The target is a DUF1266 domain-containing protein from Enterobacterales.

Target sequence: MMELDVILMEPEYQRWLMALSAPMVALNIKYGARFYEPTFYEPGEPASLSNSWGITSREGLISMINDMTDGGHAERLAYYYHLWHHLTASEWQQHCANQSEDVQGALALVTETAALCGEGGIRAWDLGRMSFLSRIGLLNGWISEKENLWIHTRLADRARYYYRSWENYYAAFLIGRTYWLTLDEEDPECQRYIFSNASQNSDYIDQIGTLYTHPDCPIHDLDWDVDPIEMDKPESLPEAEI

Starting minibinder sequence: SAEDVLEQILAPAPEMNEAVGGDPDRTGFAVRLEAFFVRQQIIEEAYAASSPENAERVERHERRPREEGLDSMDRFIR

The predicted pose of the binder on its target:
Amino acid sequence: MMELDVILMEPEYQRWLMALSAPMVALNIKYGARFYEPTFYEPGEPASLSNSWGITSREGLISMINDMTDGGHAERLAYYYHLWHHLTASEWQQHCANQSEDVQGALALVTETAALCGEGGIRAWDLGRMSFLSRIGLLNGWISEKENLWIHTRLADRARYYYRSWENYYAAFLIGRTYWLTLDEEDPECQRYIFSNASQNSDYIDQIGTLYTHPDCPIHDLDWDVDPIEMDKPESLPEAEI
Amino acid sequence: SAEDVLEQILAPAPEMNEAVGGDPDRTGFAVRLEAFFVRQQIIEEAYAASSPENAERVERHERRPREEGLDSMDRFIR
Repeated sequence: MMELDVILMEPEYQRWLMALSAPMVALNIKYGARFYEPTFYEPGEPASLSNSWGITSREGLISMINDMTDGGHAERLAYYYHLWHHLTASEWQQHCANQSEDVQGALALVTETAALCGEGGIRAWDLGRMSFLSRIGLLNGWISEKENLWIHTRLADRARYYYRSWENYYAAFLIGRTYWLTLDEEDPECQRYIFSNASQNSDYIDQIGTLYTHPDCPIHDLDWDVDPIEMDKPESLPEAEI
Repeated sequence: SAEDVLEQILAPAPEMNEAVGGDPDRTGFAVRLEAFFVRQQIIEEAYAASSPENAERVERHERRPREEGLDSMDRFIR
């Protein structure tokens, strides 16, 4: 409770902001992740981001979040999701037939998932992971509570632009994770057939169960349509980014 | 043949462009999402079964290293 701006932001909106990484919480609930805890895990011991993310510092954290804002996995598919939602079925099939073989796996994923993701595509995958990184950054003492909330206000603005419900956002997150797990730049045709490798499919059923039935999951408590609360960008954050 | 089965499984639904976004039913989203993952498992298993070469491609793909996306599993160790 160190910053006056943090005290002034309504607690319910702060919980709404933390809910952007609820799918990451669901994946880690057995390790103590909590849906509404600003630090993702209980405060205390830091959590390493070095092995999975290559992040060892405040500067590395902020750089990664900035890079993911416009250059994450979702950007690769954004145009295809847009086209699917604006073309007829036959026009979409013709578009796919005109594309090179190396993108056919991605097009097959879009074809199978666009109705679930909506026009925002898999943006929730990058947004949910940026929310997770910000919460871990707070846990590790790399960013302040005010900085964590500011970052989340920017993520929330993007999430509300792309999605219409928590169900829509969470489905898009899980589908985006499928894309990441199946991405194979050396054998793109293979992606068409291995969208969620057999070893991971039972885990997705459990993850869906956690997100939609766990009593603490934000989907039960929070309306998607809320009035956003603005705050001033902290001077401690880079001027040109986020 | 296995290839013919794969093509039938991969055929798109007739009404691909119909919007799903008007359904506020939480259960309906969960059911459709679960069906997607079950379908992908069936496709992958059929592909791996279609030839020894495809089985090897699936196994090689599953063993590839991946950047980013692992959570903070090391918290309790470090």

Every structure and change in binding below is a computational prediction, unconfirmed by measurement.

## Step 1: Pro14Ser/Phe37Asn

Problem: The binder's Pro14, in helix 1, grazes target Ala89, while Phe37, in helix 2, rests against target Leu174, Tyr204 and Ile208. Against the starting design, our incumbent, does Pro14Ser/Phe37Asn rate as better, worse or a tie?

Solution: Worse, by prediction, so the incumbent stays. No reliable pose emerges. Trading a large hydrophobic ring for a polar amide is the likelier cause, though neither mutation is tested alone.

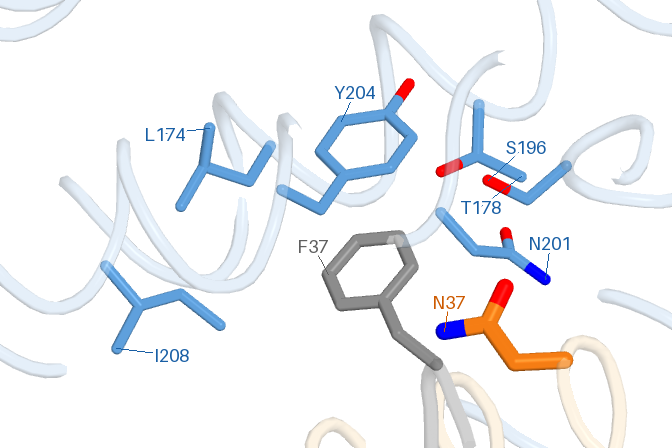
Phe37Asn near target Leu174, Tyr204 and Ile208, with the old side chain gray, the new one orange and target residues blue. These views use one predicted model apiece and draw its polar contacts as dashes; the discussion ignores those that don't recur across predictions.

## Step 2: Arg57Pro/Asp71Met

Problem: Arg57, in binder helix 3, forms a salt bridge with target Asp187, and loop residue Asp71 brushes target Ser52 and Phe132. If built, would Arg57Pro/Asp71Met beat the incumbent?

Solution: Probably not; it is predicted to fall short and is dropped. Its placement is uncertain, but proline cannot keep the salt bridge and may distort the helix.

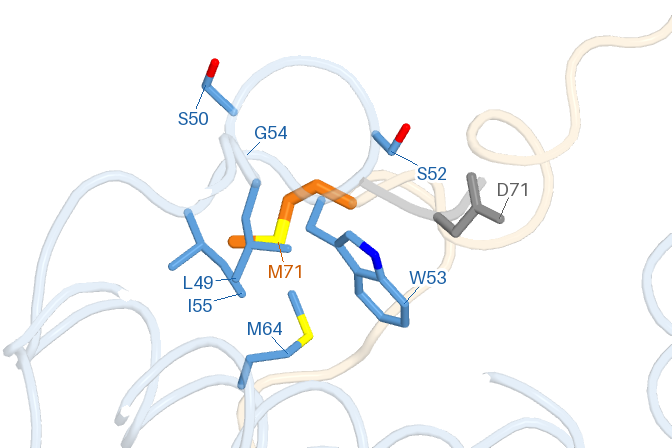
Asp71Met near target Ser52 and Trp53.

## Step 3: Tyr47Lys/Arg75Leu

Problem: The binder's Tyr47, in helix 2, leans on target Tyr193, and Arg75, in helix 4, on target Tyr41. Is binding preserved in Tyr47Lys/Arg75Leu?

Solution: No, predicted binding is reduced, and the incumbent stands. There is no dependable pose to inspect, and either mutation could spoil packing against a target tyrosine.

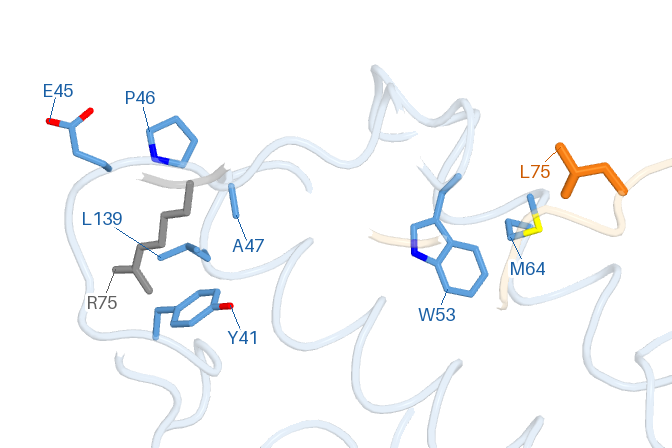
Arg75Leu near target Tyr41 and Trp53.

## Step 4: Leu33Pro/Glu44Phe

Problem: In binder helix 2, Leu33 nestles against target Ala171, Ile175 and Ile208. Glu44 contacts target Ile194 and hydrogen-bonds to the target backbone at Tyr193, Asn197 and Ala198. Is Leu33Pro/Glu44Phe a stronger binder than the incumbent?

Solution: No, it is predicted to be weaker and is discarded, with no clear pose. Proline probably disrupts the helix, and phenylalanine's ring cannot replace glutamate's side-chain hydrogen bonds.

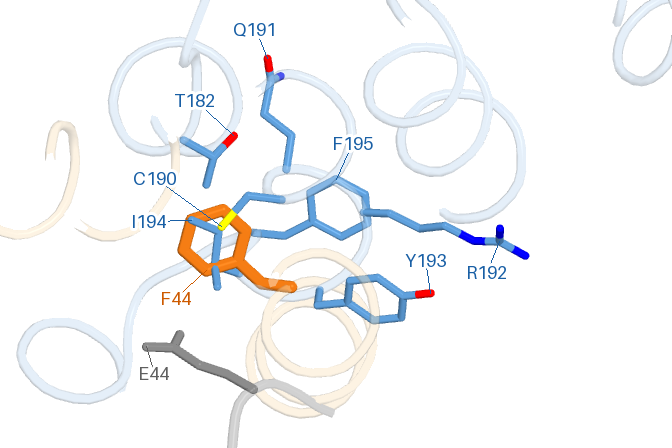
Glu44Phe near target Tyr193, Ile194 and Phe195.

## Step 5: Tyr47Met

Problem: Tyr47Met changes only the binder ring that meets target Tyr193. Does it leave the target bound more firmly?

Solution: No, less firmly in the prediction, so Tyr47 stays. The variant cannot be placed with confidence. Since methionine is also hydrophobic, the position may need an aromatic ring, which would fit the lysine result too.

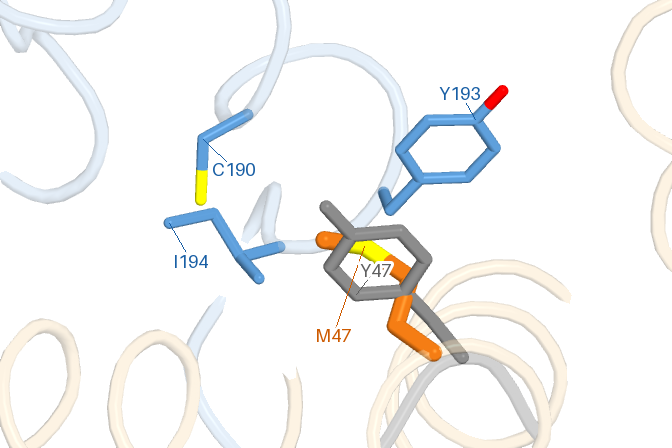
Tyr47Met near target Cys190, Tyr193 and Ile194.

## Step 6: Leu33Tyr

Problem: The binder's Leu33 sits against target Ala171, Ile175 and Ile208. How does predicted affinity change with Leu33Tyr?

Solution: Predicted affinity falls, and leucine is retained. No trustworthy pose results, but tyrosine is plausibly too bulky or polar for this aliphatic patch.

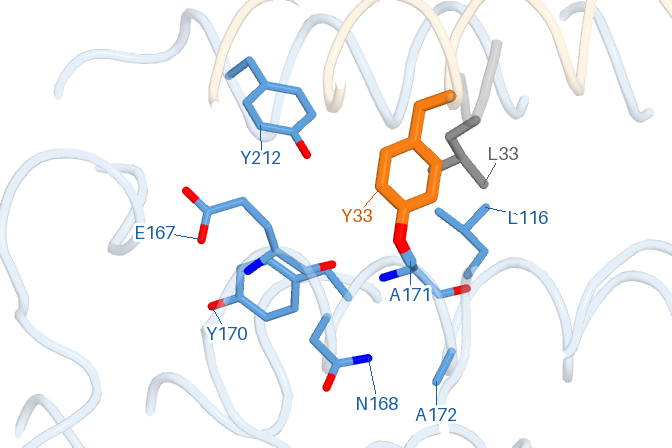
Leu33Tyr near target Asn168, Ala171 and Tyr212.

## Step 7: Phe37Val

Problem: Phe37Val shrinks the binder side chain touching target Leu174, Tyr204 and Ile208. Better, worse or a tie?

Solution: Worse, as modelled, with no settled pose, so Phe37 remains. Valine, like asparagine earlier, probably lacks the reach to cover this patch, and both suit a helix less well.

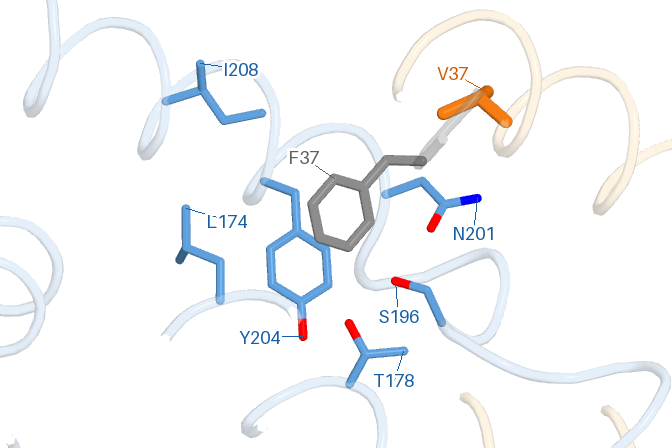
Phe37Val near target Leu174, Tyr204 and Ile208.

## Step 8: Leu6Tyr/Glu7Arg

Problem: In binder helix 1, Leu6 grazes target Tyr193, and Glu7 skims target Arg192 and Tyr193. Would Leu6Tyr/Glu7Arg, once built, outdo the incumbent?

Solution: Probably not; they are predicted to be about even, and the incumbent is kept. Neither new side chain holds a target contact, which may explain the tolerance. Binder Leu10 loses its packing with target Tyr193, and binder Glu44 its hydrogen bond to target Ala198, at little apparent cost.

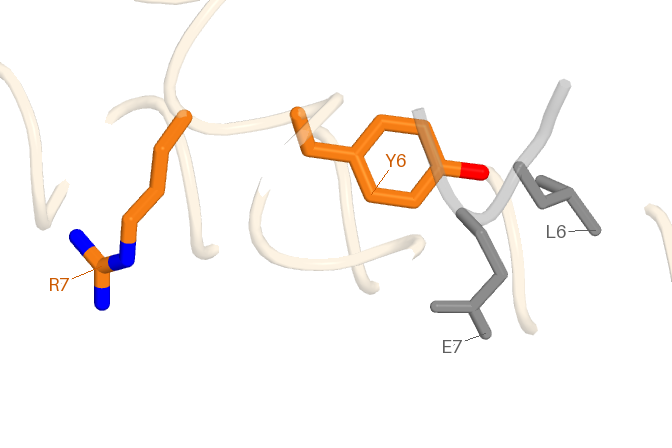
Leu6Tyr/Glu7Arg, with no target residue close enough to draw.

## Step 9: Glu34Met/Gln41Ser

Problem: In binder helix 2, Glu34 lies against target Ile205 and Ile208, while Gln41 packs with and hydrogen-bonds to target Asn201. Does Glu34Met/Gln41Ser preserve binding?

Solution: Predicted binding is preserved and greatly improved, making this the incumbent. Met34 meets the same isoleucines, and Ser41 keeps a hydrogen bond to target Asn201. Methionine probably suits that greasy surface better than a charged carboxylate, although the two mutations' contributions cannot be separated.

The pose also shifts. Binder Gln8 reaches target Ile205, and binder Met16 and Val20 reach target Tyr212. Meanwhile, binder Leu10 stops packing against target Tyr193, and binder Arg26 against target Tyr212 and Ile219.

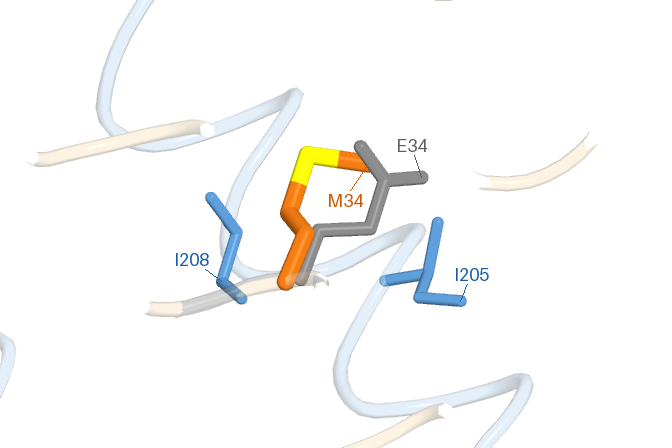
Glu34Met beside target Ile205 and Ile208.

## Step 10: Pro12Thr

Problem: Pro12, in binder helix 1, has no lasting contact with the target. Does Pro12Thr make a stronger binder?

Solution: Yes, stronger by prediction, and it becomes the incumbent. Thr12 only brushes target Ile205 and Gly209, but binder Val5 now packs against target Asn201 and Ile205, and binder Gln8 hydrogen-bonds to target Asp206. Removing proline may let a more regular helix settle along the target.

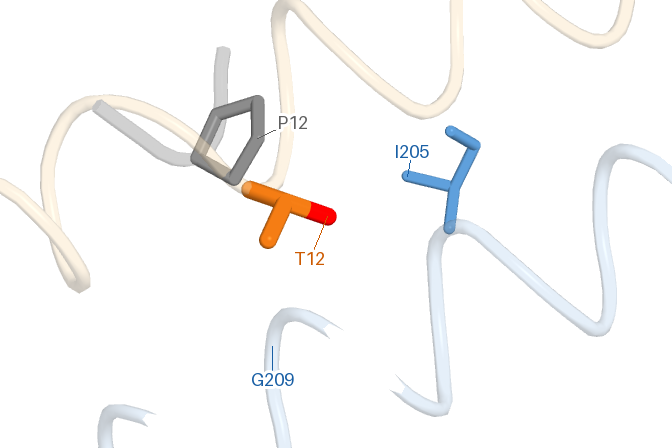
Pro12Thr beside target Ile205 and Gly209.

## Step 11: Phe29Ala/Phe36Ile

Problem: In binder helix 2, Phe29 covers target Leu116, Glu167, Asn168 and Ala171, while Phe36 covers target Leu109, Glu112, Thr113 and Thr178. Does Phe29Ala/Phe36Ile hold the target more firmly than the incumbent?

Solution: No, far less firmly as computed, and it is set aside. Ala29 just reaches target Leu116, and Ile36 only skims target Glu112, Thr113 and Leu116. The smaller side chains probably leave gaps that new hydrogen bonds from binder Gln8 and Arg26 cannot offset. Which ring matters more is unresolved.

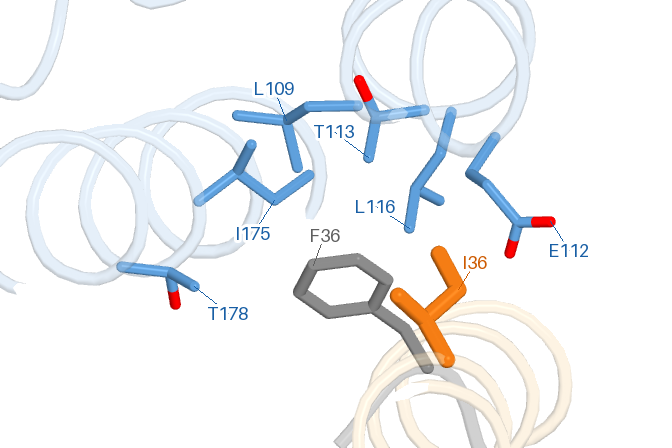
Phe36Ile near target Leu109, Glu112, Thr113 and Thr178.

## Step 12: Glu15Asp/Asp71Pro

Problem: Glu15, in binder helix 1, rests on target Thr213, and loop residue Asp71 now lies against target Trp180. What does Glu15Asp/Asp71Pro do to predicted affinity?

Solution: Predicted affinity holds roughly steady, so the incumbent remains. The shorter Asp15 grazes target Thr213, Pro71 makes no stable contact, and binder Met73 loses its packing with target Met24. These contacts seem to contribute little.

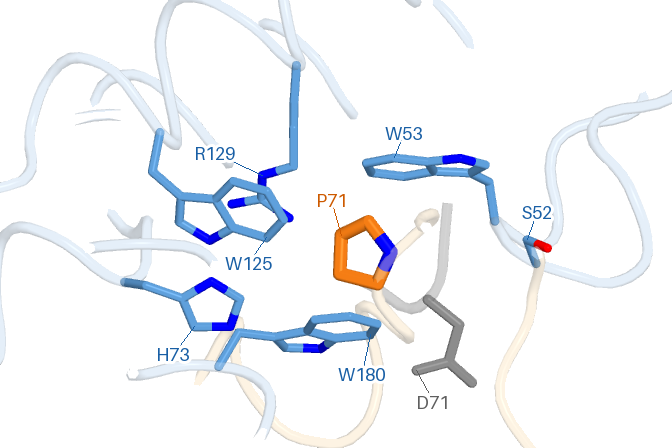
Asp71Pro with target Ser52, Trp53 and Trp180.

## Step 13: Gln8Tyr

Problem: Gln8, in binder helix 1, touches target Ile205 and hydrogen-bonds to target Asp206. Which tag fits Gln8Tyr: better, worse or tie?

Solution: Worse, in the prediction, so Gln8 stays. Tyr8 packs against both residues but loses the hydrogen bond. Binder Ile9 also loses its packing with target Ile205, and binder Met16 with target Ile208 and Gly209. Although binder Arg26 gains contacts, the bulky ring may unseat helix 1.

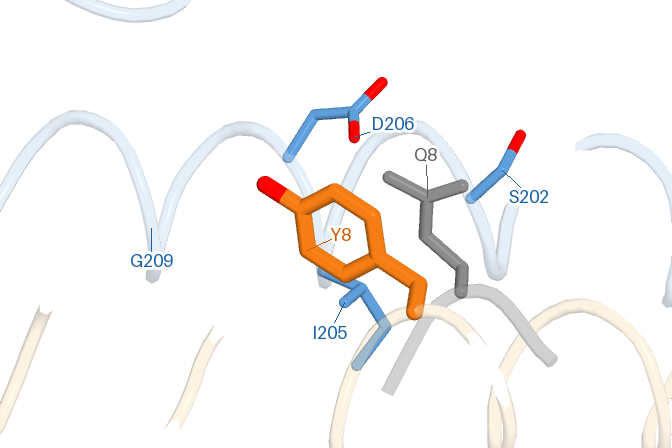
Gln8Tyr beside target Ile205 and Asp206.

## Step 14: Met73Asp/Phe76Pro

Problem: In binder helix 4, Met73 sits on target Met24 and Leu27, and Phe76 brushes target Tyr31. Assuming Met73Asp/Phe76Pro were built, would it beat the incumbent?

Solution: Probably not; the prediction puts them about level, and neither mutation is kept. Both positions lose steady target contact, while binder His61 gains a hydrogen bond to target Asp184. Tolerance of both a charge and a proline suggests that helix 4 is peripheral.

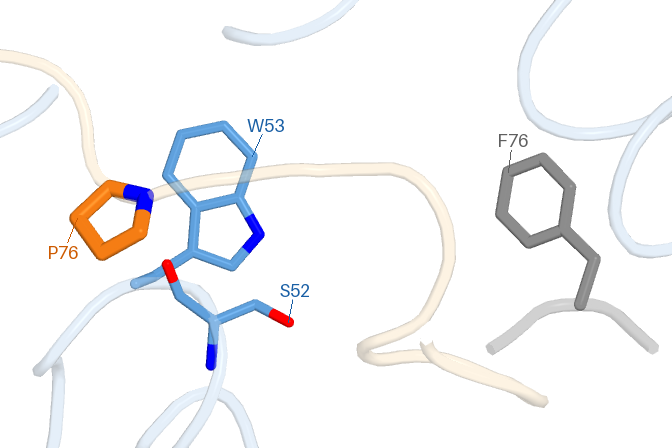
Phe76Pro with target Ser52 and Trp53.

## Step 15: Phe76Tyr

Problem: Phe76Tyr adds a hydroxyl to the binder ring that grazes target Tyr31. Is binding preserved?

Solution: Yes, predicted binding is essentially preserved, and the incumbent stays. Tyr76 packs against target Trp53 without evident benefit, again suggesting that this position carries little weight.

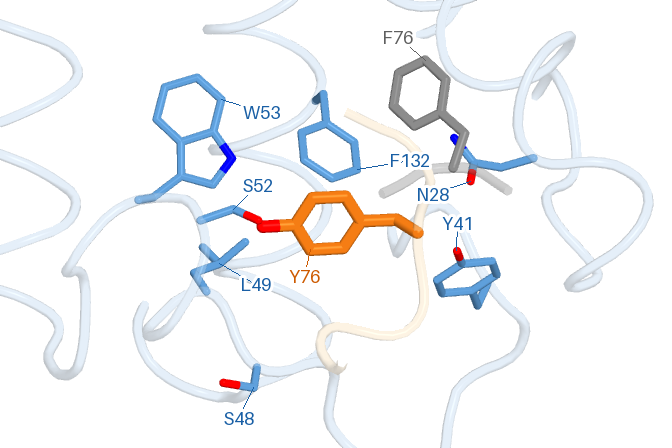
Phe76Tyr near target Ser52 and Trp53.

## What the predictions favor

The best design carries Pro12Thr/Glu34Met/Gln41Ser and is predicted to bind far better than the start.

Final sequence: SAEDVLEQILATAPEMNEAVGGDPDRTGFAVRLMAFFVRQSIIEEAYAASSPENAERVERHERRPREEGLDSMDRFIR

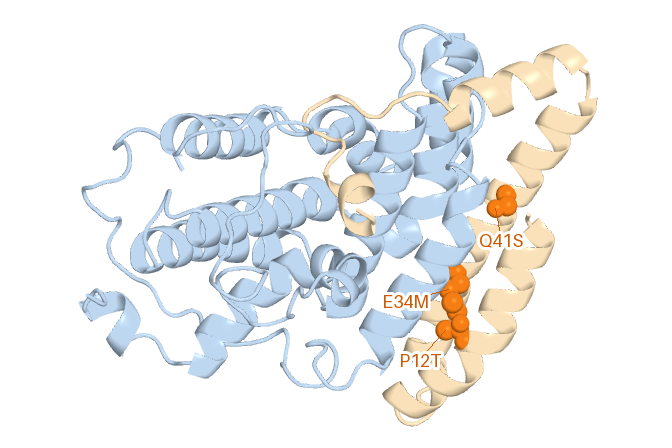
The final complex, with the target pale blue, the binder pale orange and the Pro12Thr/Glu34Met/Gln41Ser side chains as orange spheres.

The predictions favor a broad hydrophobic face on binder helix 2: leucine at 33 and aromatic rings at 37, at 47 and at one or both of 29 and 36. They also favor methionine at 34, against target Ile205 and Ile208, paired with a small polar serine at 41 facing target Asn201.

On binder helix 1, they prefer threonine to proline at 12, and a glutamine at 8 that can hydrogen-bond to target Asp206. Binder arginines form modelled salt bridges with target Glu112, Glu167, Asp184 and Asp187, though none is tested alone. Binder positions 15, 71, 73 and 76 appear tolerant.

The changes to avoid, by these predictions, are shrinking the aromatic residues of helix 2, crowding position 8 or 33 with tyrosine and, probably, placing proline in the helices that carry the interface.